A phenylalanine on one of the target's helices marks this site, lying between an exposed strand and a helix rich in glutamates. The target is a RelE/ParE family toxin from a type II toxin-antitoxin system, and the binder is a 92-residue minibinder. All structures and binding outcomes here are computed, not measured.

Target sequence: MTIWSIEYEGATFERFFSSLPEYEQAVLTAAIEHVLEAHGIDICSGEWGKPLGEGLYEFRVRRSLRAILAEAGAELPADLADTDRQVLLRVFCTFHGRKIVLLYSGYNKKTDTSEKRQQREIAKARKIHKQWKRQH

Starting binder: MLKFKITEEIAERLEENREIVIKRMKKEGRSPYAFHLFIEFVKRGEAGDVSVNSFRGMAFLKVLRVALKYGDEKLKKAIREKSSEEILERLR

Predicted starting complex, target first:
Amino acid sequence: MTIWSIEYEGATFERFFSSLPEYEQAVLTAAIEHVLEAHGIDICSGEWGKPLGEGLYEFRVRRSLRAILAEAGAELPADLADTDRQVLLRVFCTFHGRKIVLLYSGYNKKTDTSEKRQQREIAKARKIHKQWKRQH
Amino acid sequence: MLKFKITEEIAERLEENREIVIKRMKKEGRSPYAFHLFIEFVKRGEAGDVSVNSFRGMAFLKVLRVALKYGDEKLKKAIREKSSEEILERLR
Repeated sequence: MTIWSIEYEGATFERFFSSLPEYEQAVLTAAIEHVLEAHGIDICSGEWGKPLGEGLYEFRVRRSLRAILAEAGAELPADLADTDRQVLLRVFCTFHGRKIVLLYSGYNKKTDTSEKRQQREIAKARKIHKQWKRQH
Repeated sequence: MLKFKITEEIAERLEENREIVIKRMKKEGRSPYAFHLFIEFVKRGEAGDVSVNSFRGMAFLKVLRVALKYGDEKLKKAIREKSSEEILERLR
């Protein structure tokens, strides 16, 4: 099985990731490794992905660390509290080239579950994607 | 494109330091999960030519930053010796 390469475009995704609390960073890392790298665009055939039109996609993480690692058959270090807490993360991306996922931005939906915030974040990602398409 | 090489020496020193770094992070009230998972994530990837613009590159920089703060002197020395000045500036 050939894994997908995960790249990020510009500073927006990096700032999003770095602003996450460390547990959320760990959960997103596990999800990227065990789901996104493994399946790429095929995440859209299940609950992990959603096409947003015009080449923009949403990677949806609604899992705890324990759940992701258990589904992947990966070991969880003993004596780790809070591994059952679900995160609610959205990462906006596109798929291009030879199995490349390009990450644009994301947000922690747990901090604001409103549809207004979701639409604003989608609009932001679409602007980044449109800009990227013009350069490529 | 800015790249760095994950050497066998750095990987060995990271593994030797895993438990003490986690212990030190916990003592300062930090979550140890990210460090543990970043090490595993980095080890499973293509170690040599990792772009800093890839997610694996970003994860590796975070591992190195934690290692420079909490690791033993052998690990810190290996990181400093194997990293370019530009990478070291990013690690600050």

Every mutation is made on the binder, each step starting from the running best.

## Step 1: positions 34 and 90

The mutations are alanine 34 to leucine and arginine 90 to glutamate. Ala34, in helix 2, touches target Glu22, and Arg90, in helix 5, pairs with target Glu14. Compared with the start, this binder shows a gain in predicted affinity, and both mutations carry forward. Leu34 meets target Ala26 and Thr29, while Glu90 has no lasting partner. Leucine may fill the space between helices better, though neither mutation is tested alone.

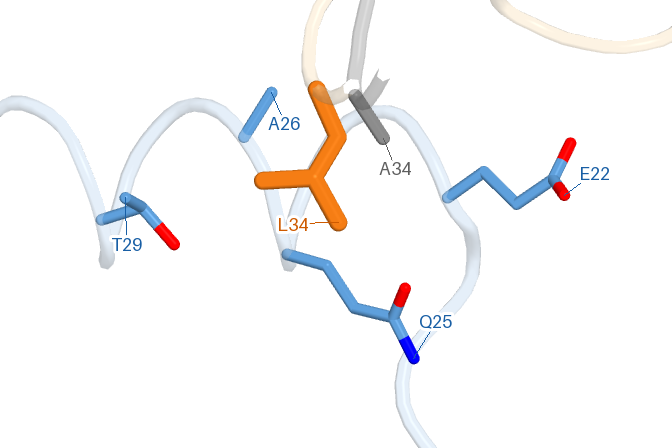
Alanine 34 (gray) to leucine (orange), with target Glu22, Gln25, Ala26 and Thr29 in blue. These views use one predicted model apiece and draw its polar contacts as dashes; the text counts only contacts that most of the models share.

## Step 2: positions 6 and 37

Isoleucine 6 to lysine, in a strand off the interface, accompanies leucine 37 to methionine, where helix 2 rests on target Ala26, Thr29 and Ala30. Note: the pair is expected to weaken the complex greatly, and is dropped. Met37 keeps those neighbours, but binder Val52 loses its backbone hydrogen bond to target Tyr8. The new charge might disturb the binder's fold.

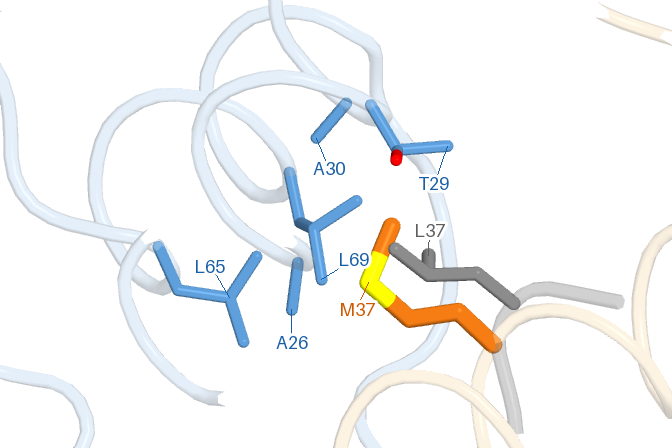
Leucine 37 to methionine, beside target Ala26, Thr29 and Ala30.

## Step 3: positions 52 and 62

Next come valine 52 to leucine and lysine 62 to histidine. Loop residue Val52 bonds to target Tyr8; Lys62, in helix 3, lies against target Phe17 and hydrogen-bonds to Ser18. With these mutations, the modelled binder grips far worse, so neither stays. Leu52 retains the backbone bond, but His62 loses its partners, perhaps for lack of reach.

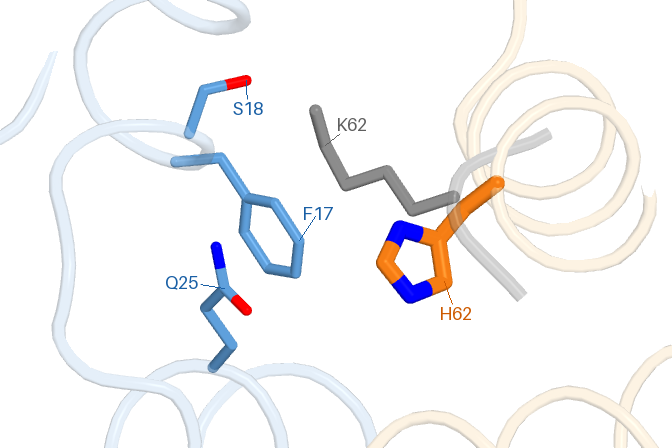
Lysine 62 to histidine, near target Phe17, Ser18 and Gln25.

## Step 4: position 80

Arginine 80 to glutamate reverses a charge in helix 4 that has no stable target contact. Comment on the prediction: it seems not to matter for binding, and Arg80 stays. Glu80 also lacks a partner, which probably explains the indifference.

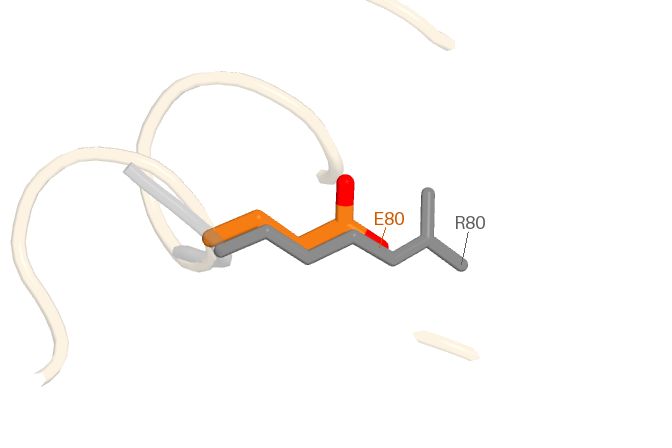
Arginine 80 to glutamate, with no target residue near enough to draw.

## Step 5: position 30

Arginine 30 to lysine alters a loop residue salt-bridged to target Glu22. Against the running best, this binder shows a large loss of predicted affinity and is set aside. Lys30 holds no contact, and binder Lys26 and Tyr33 lose hydrogen bonds to the target backbone at Asp79 and Asp82. This position may influence how its neighbours sit.

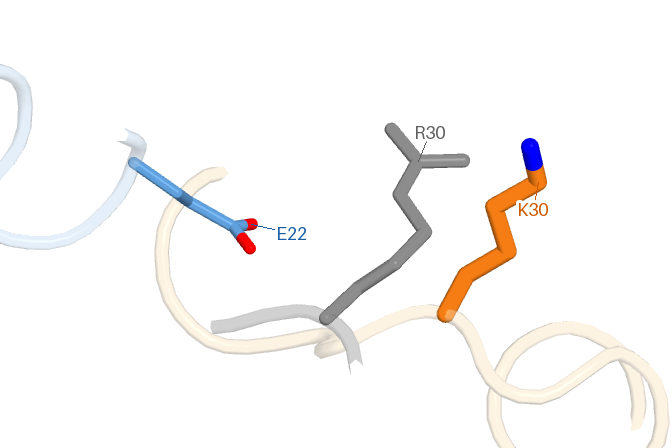
Arginine 30 to lysine, with target Glu22.

## Step 6: positions 27 and 36

Lysine 27 to glutamate, in helix 1 and free of the target, joins histidine 36 to leucine, where helix 2 touches target Pro77 and Leu80. Note: the pair is expected to strengthen the complex, and both carry forward. Glu27 stays free, and Leu36 touches only Pro77. Leucine plausibly suits the nonpolar proline ring, but the contacts do not explain the gain.

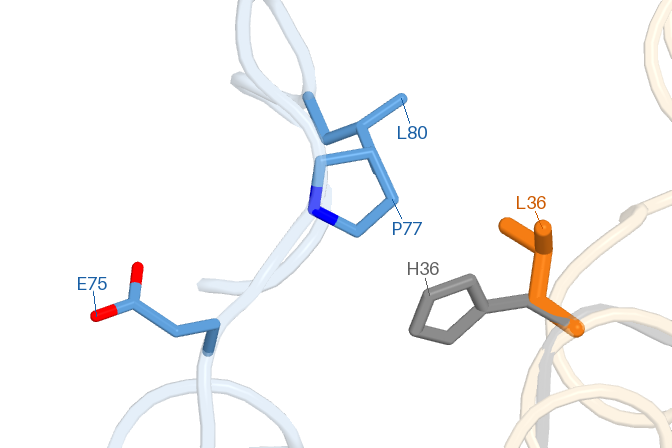
Histidine 36 to leucine, near target Glu75, Pro77 and Leu80.

## Step 7: positions 33 and 34

Helix 2 takes tyrosine 33 to arginine and leucine 34 to alanine. Tyr33 contacts target Leu65, Leu80, Asp82 and Thr83; Leu34 covers target Ala26 and Thr29. With this pair, the binder is predicted to grip far worse, and the running best stands. Arg33 meets target Tyr23 and Leu80, while Ala34 only grazes the surface. Reduced hydrophobic packing is a likely cause.

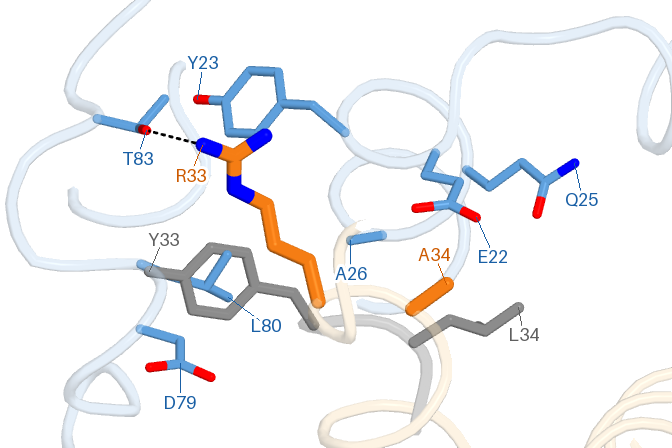
Tyrosine 33 to arginine and leucine 34 to alanine, with target Glu22, Tyr23, Gln25 and Leu80.

## Step 8: positions 34 and 59

Leucine 34 to methionine, over target Ala26 and Thr29, comes with alanine 59 to arginine, where helix 3 touches target Phe17. Comment on the model: the pair seems to hurt binding badly, and is dropped. Met34 adds target Phe17 and Gln25, and Arg59 reaches target Thr29 and pairs with Glu33. Despite these contacts, the longer side chains may crowd the interface.

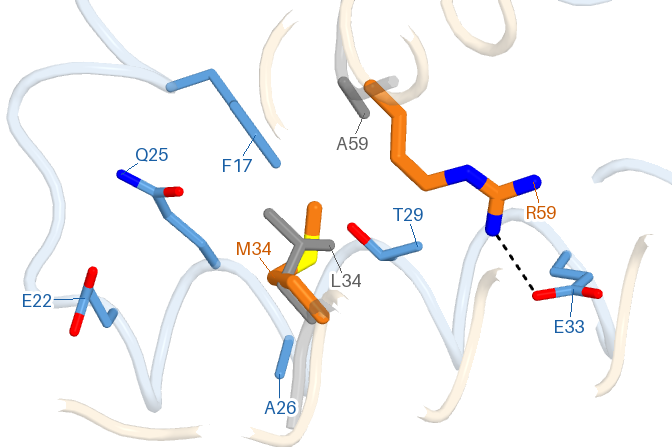
Leucine 34 to methionine and alanine 59 to arginine, around target Phe17, Thr29 and Glu33.

## Step 9: position 30

Arginine 30 to isoleucine puts a branched, nonpolar residue in place of the partner of target Glu22. Relative to the running best, this binder shows a gain in computed affinity and replaces it. Ile30 only brushes target Glu22 and Gln25, but the pose shifts. Binder Arg18 now pairs with target Asp79, binder Lys26 meets target Glu22, and the backbone of binder Gly29 bonds to target Gln25. The gain probably comes from this reseating.

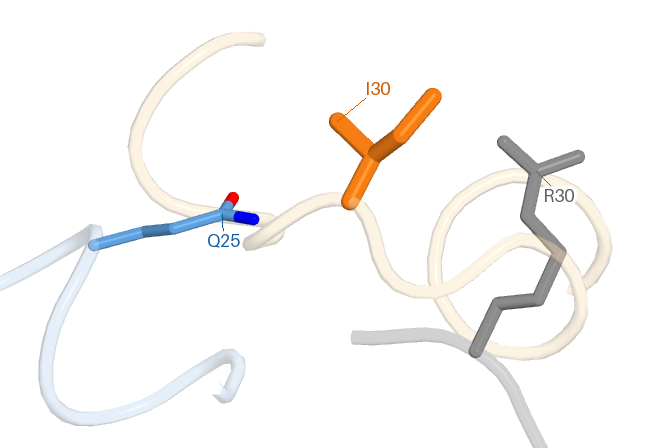
Arginine 30 to isoleucine near target Gln25, with the old binder laid onto the new pose.

## Step 10: positions 10 and 36

Isoleucine 10 to leucine, in helix 1 off the interface, accompanies leucine 36 to histidine, against target Pro77. Note: the pair is expected to leave the complex about as strong, and is not kept. His36 retains Pro77 and hydrogen-bonds to target Asp79, which loses its bridge to binder Arg18. These exchanges may cancel.

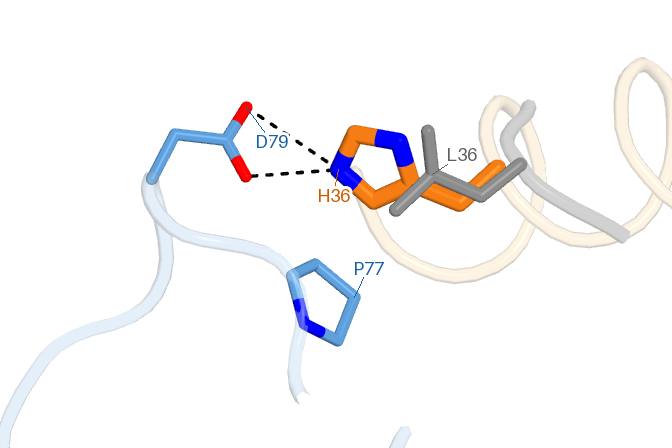
Leucine 36 to histidine, with target Pro77 and Asp79.

## Step 11: positions 31 and 56

The mutations are serine 31 to methionine and arginine 56 to lysine. Loop residue Ser31 nestles against target Glu22, Gln25 and Ala26; Arg56, in helix 3, bridges to target Glu37. With both, the modelled grip is far worse, so neither stays. Lys56 keeps the bridge, but target Gln25 loses its bonds to the binder backbone at 29 and 31. Methionine may be too bulky here.

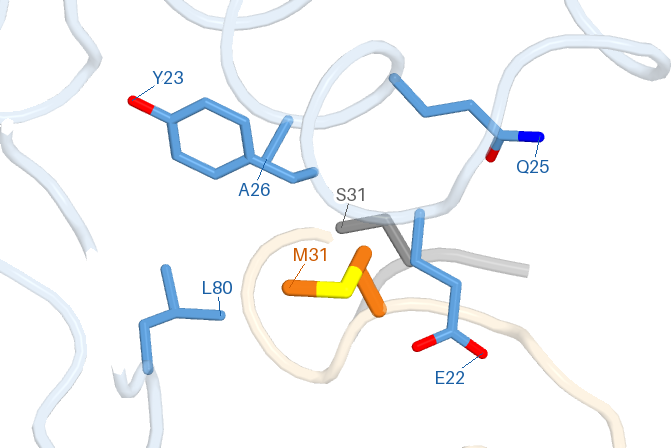
Serine 31 to methionine, among target Glu22, Gln25 and Ala26.

## Step 12: position 54

Serine 54 to lysine lengthens a loop residue that skims the target strand from Ile6 to Tyr8. Comment on the prediction: it seems to hurt binding, and Ser54 stays. Lys54 makes backbone bonds with target Ile6 and Glu7, but binder Val52 and Asn53 lose theirs to target Tyr8. The larger residue apparently rearranges the strand pairing unfavourably.

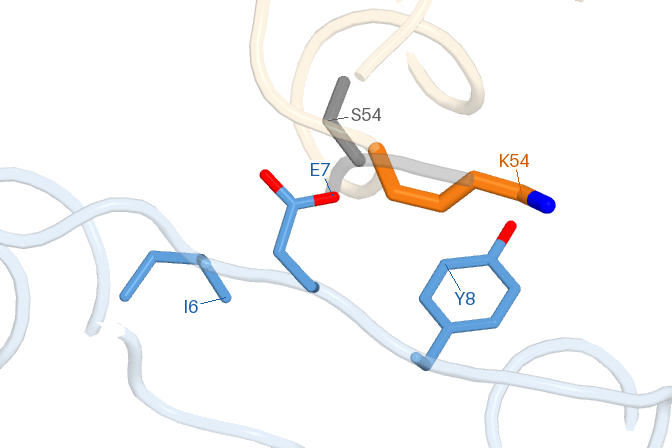
Serine 54 to lysine, along target Ile6, Glu7 and Tyr8.

## Step 13: positions 26 and 37

Lysine 26 to tyrosine, where helix 1 meets target Glu22, joins leucine 37 to arginine, over target Thr29 and Glu33. Compared with the running best, predicted affinity is about unchanged, and neither is kept. Tyr26 still meets Glu22, while Arg37 gives up Thr29 and salt-bridges to Glu33, possibly an even trade.

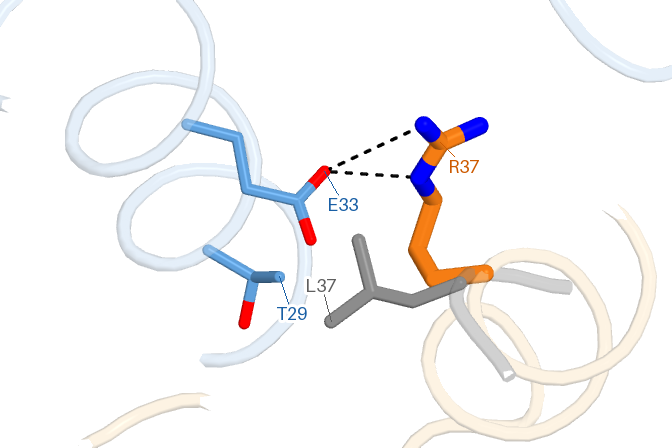
Leucine 37 to arginine, with target Thr29 and Glu33.

## Step 14: positions 30 and 31

Isoleucine 30 to tyrosine and serine 31 to asparagine alter the loop facing target Glu22 and Gln25. Note: the pair is expected to weaken the complex sharply, and is dropped. The pose shifts, Tyr30 grazes Glu22, Asn31 keeps only target Ala26, and the backbone bonds to Gln25 disappear. Added bulk may push the loop away.

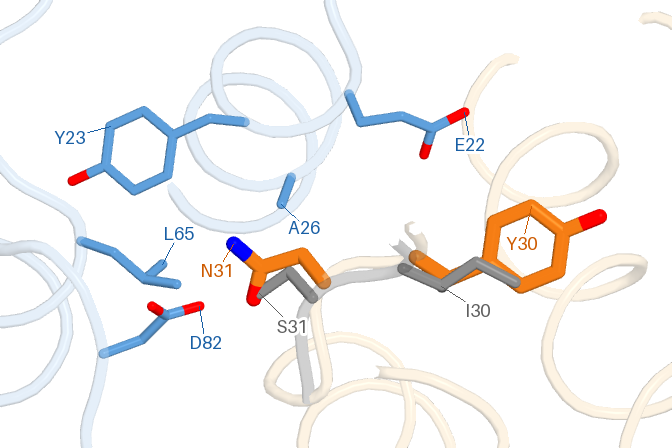
Isoleucine 30 to tyrosine and serine 31 to asparagine near target Glu22, Tyr23 and Ala26, with the old binder laid onto the new pose.

## Step 15: positions 53 and 55

Asparagine 53 to isoleucine comes with phenylalanine 55 to glutamate. Loop residue Asn53 pairs its backbone with target Tyr8; Phe55, in helix 3, sits among target Ile6, Phe13, Phe17, Thr29 and Ile32. With these mutations, the predicted grip is far worse, and both are dropped. No reliable pose emerges, so contacts are unknown, but a charge in that hydrophobic pocket is probably costly.

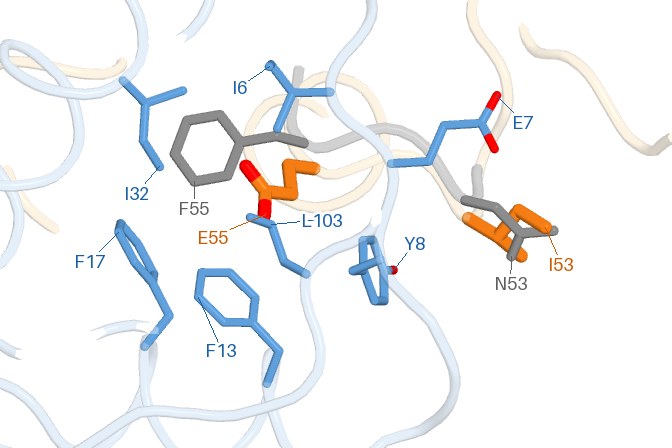
Asparagine 53 to isoleucine and phenylalanine 55 to glutamate, laid onto the earlier pose beside target Ile6, Tyr8, Phe13 and Phe17.

## Step 16: position 54

Serine 54 to tyrosine places a ring where serine lightly touches target Ile6, Glu7 and Tyr8. Comment on the model: it seems to hurt binding severely, and is not kept. The binder cannot be placed with confidence. As with lysine, room beside the strand may be limiting.

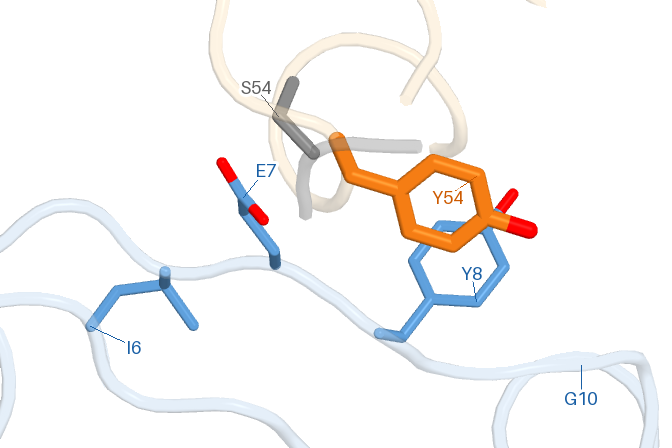
Serine 54 to tyrosine, laid onto the earlier pose beside target Ile6, Glu7, Tyr8 and Gly10.

## What the predictions favor

The overall best is the step 9 design, predicted to bind far better than the start. It carries Glu27, Ile30, Leu34, Leu36 and Glu90.

Final binder: MLKFKITEEIAERLEENREIVIKRMKEEGISPYLFLLFIEFVKRGEAGDVSVNSFRGMAFLKVLRVALKYGDEKLKKAIREKSSEEILEELR

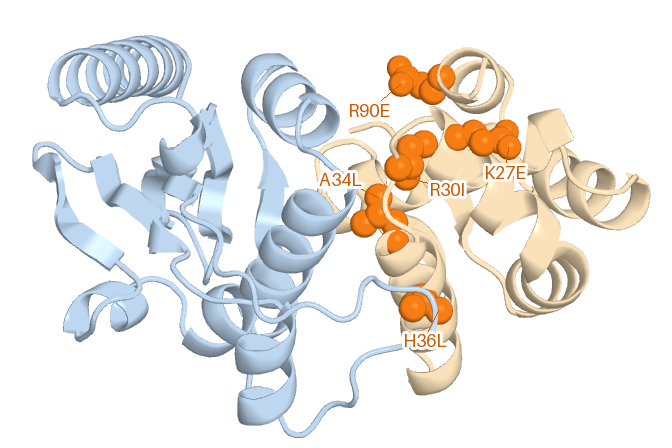
The final complex, with the target pale blue, the binder pale orange and side chains that differ from the start as orange spheres.

The predictions favor hydrophobic cover around target Phe17, supplied by binder Phe55, Met58 and Leu34, with the long Lys62 alongside. Binder Tyr33 and Leu37 extend it over target Thr29, and binder Leu36 meets target Pro77. At the edges, binder Arg18, Arg44 and Arg56 complement target Asp79, Glu33 and Glu37, respectively.

They also favor small residues where the binder backbone approaches closely: Ser31 beside target Gln25, and Ser54 beside the strand that binds binder residues 52, 53 and 55. At position 30, isoleucine is preferred to arginine, and lysine fares far worse than either.

The models argue against bulk at 54. Less certainly, because those mutations come in pairs, they also argue against a charge at 55, shorter side chains at 34 or 62, and larger ones at 31 or 59.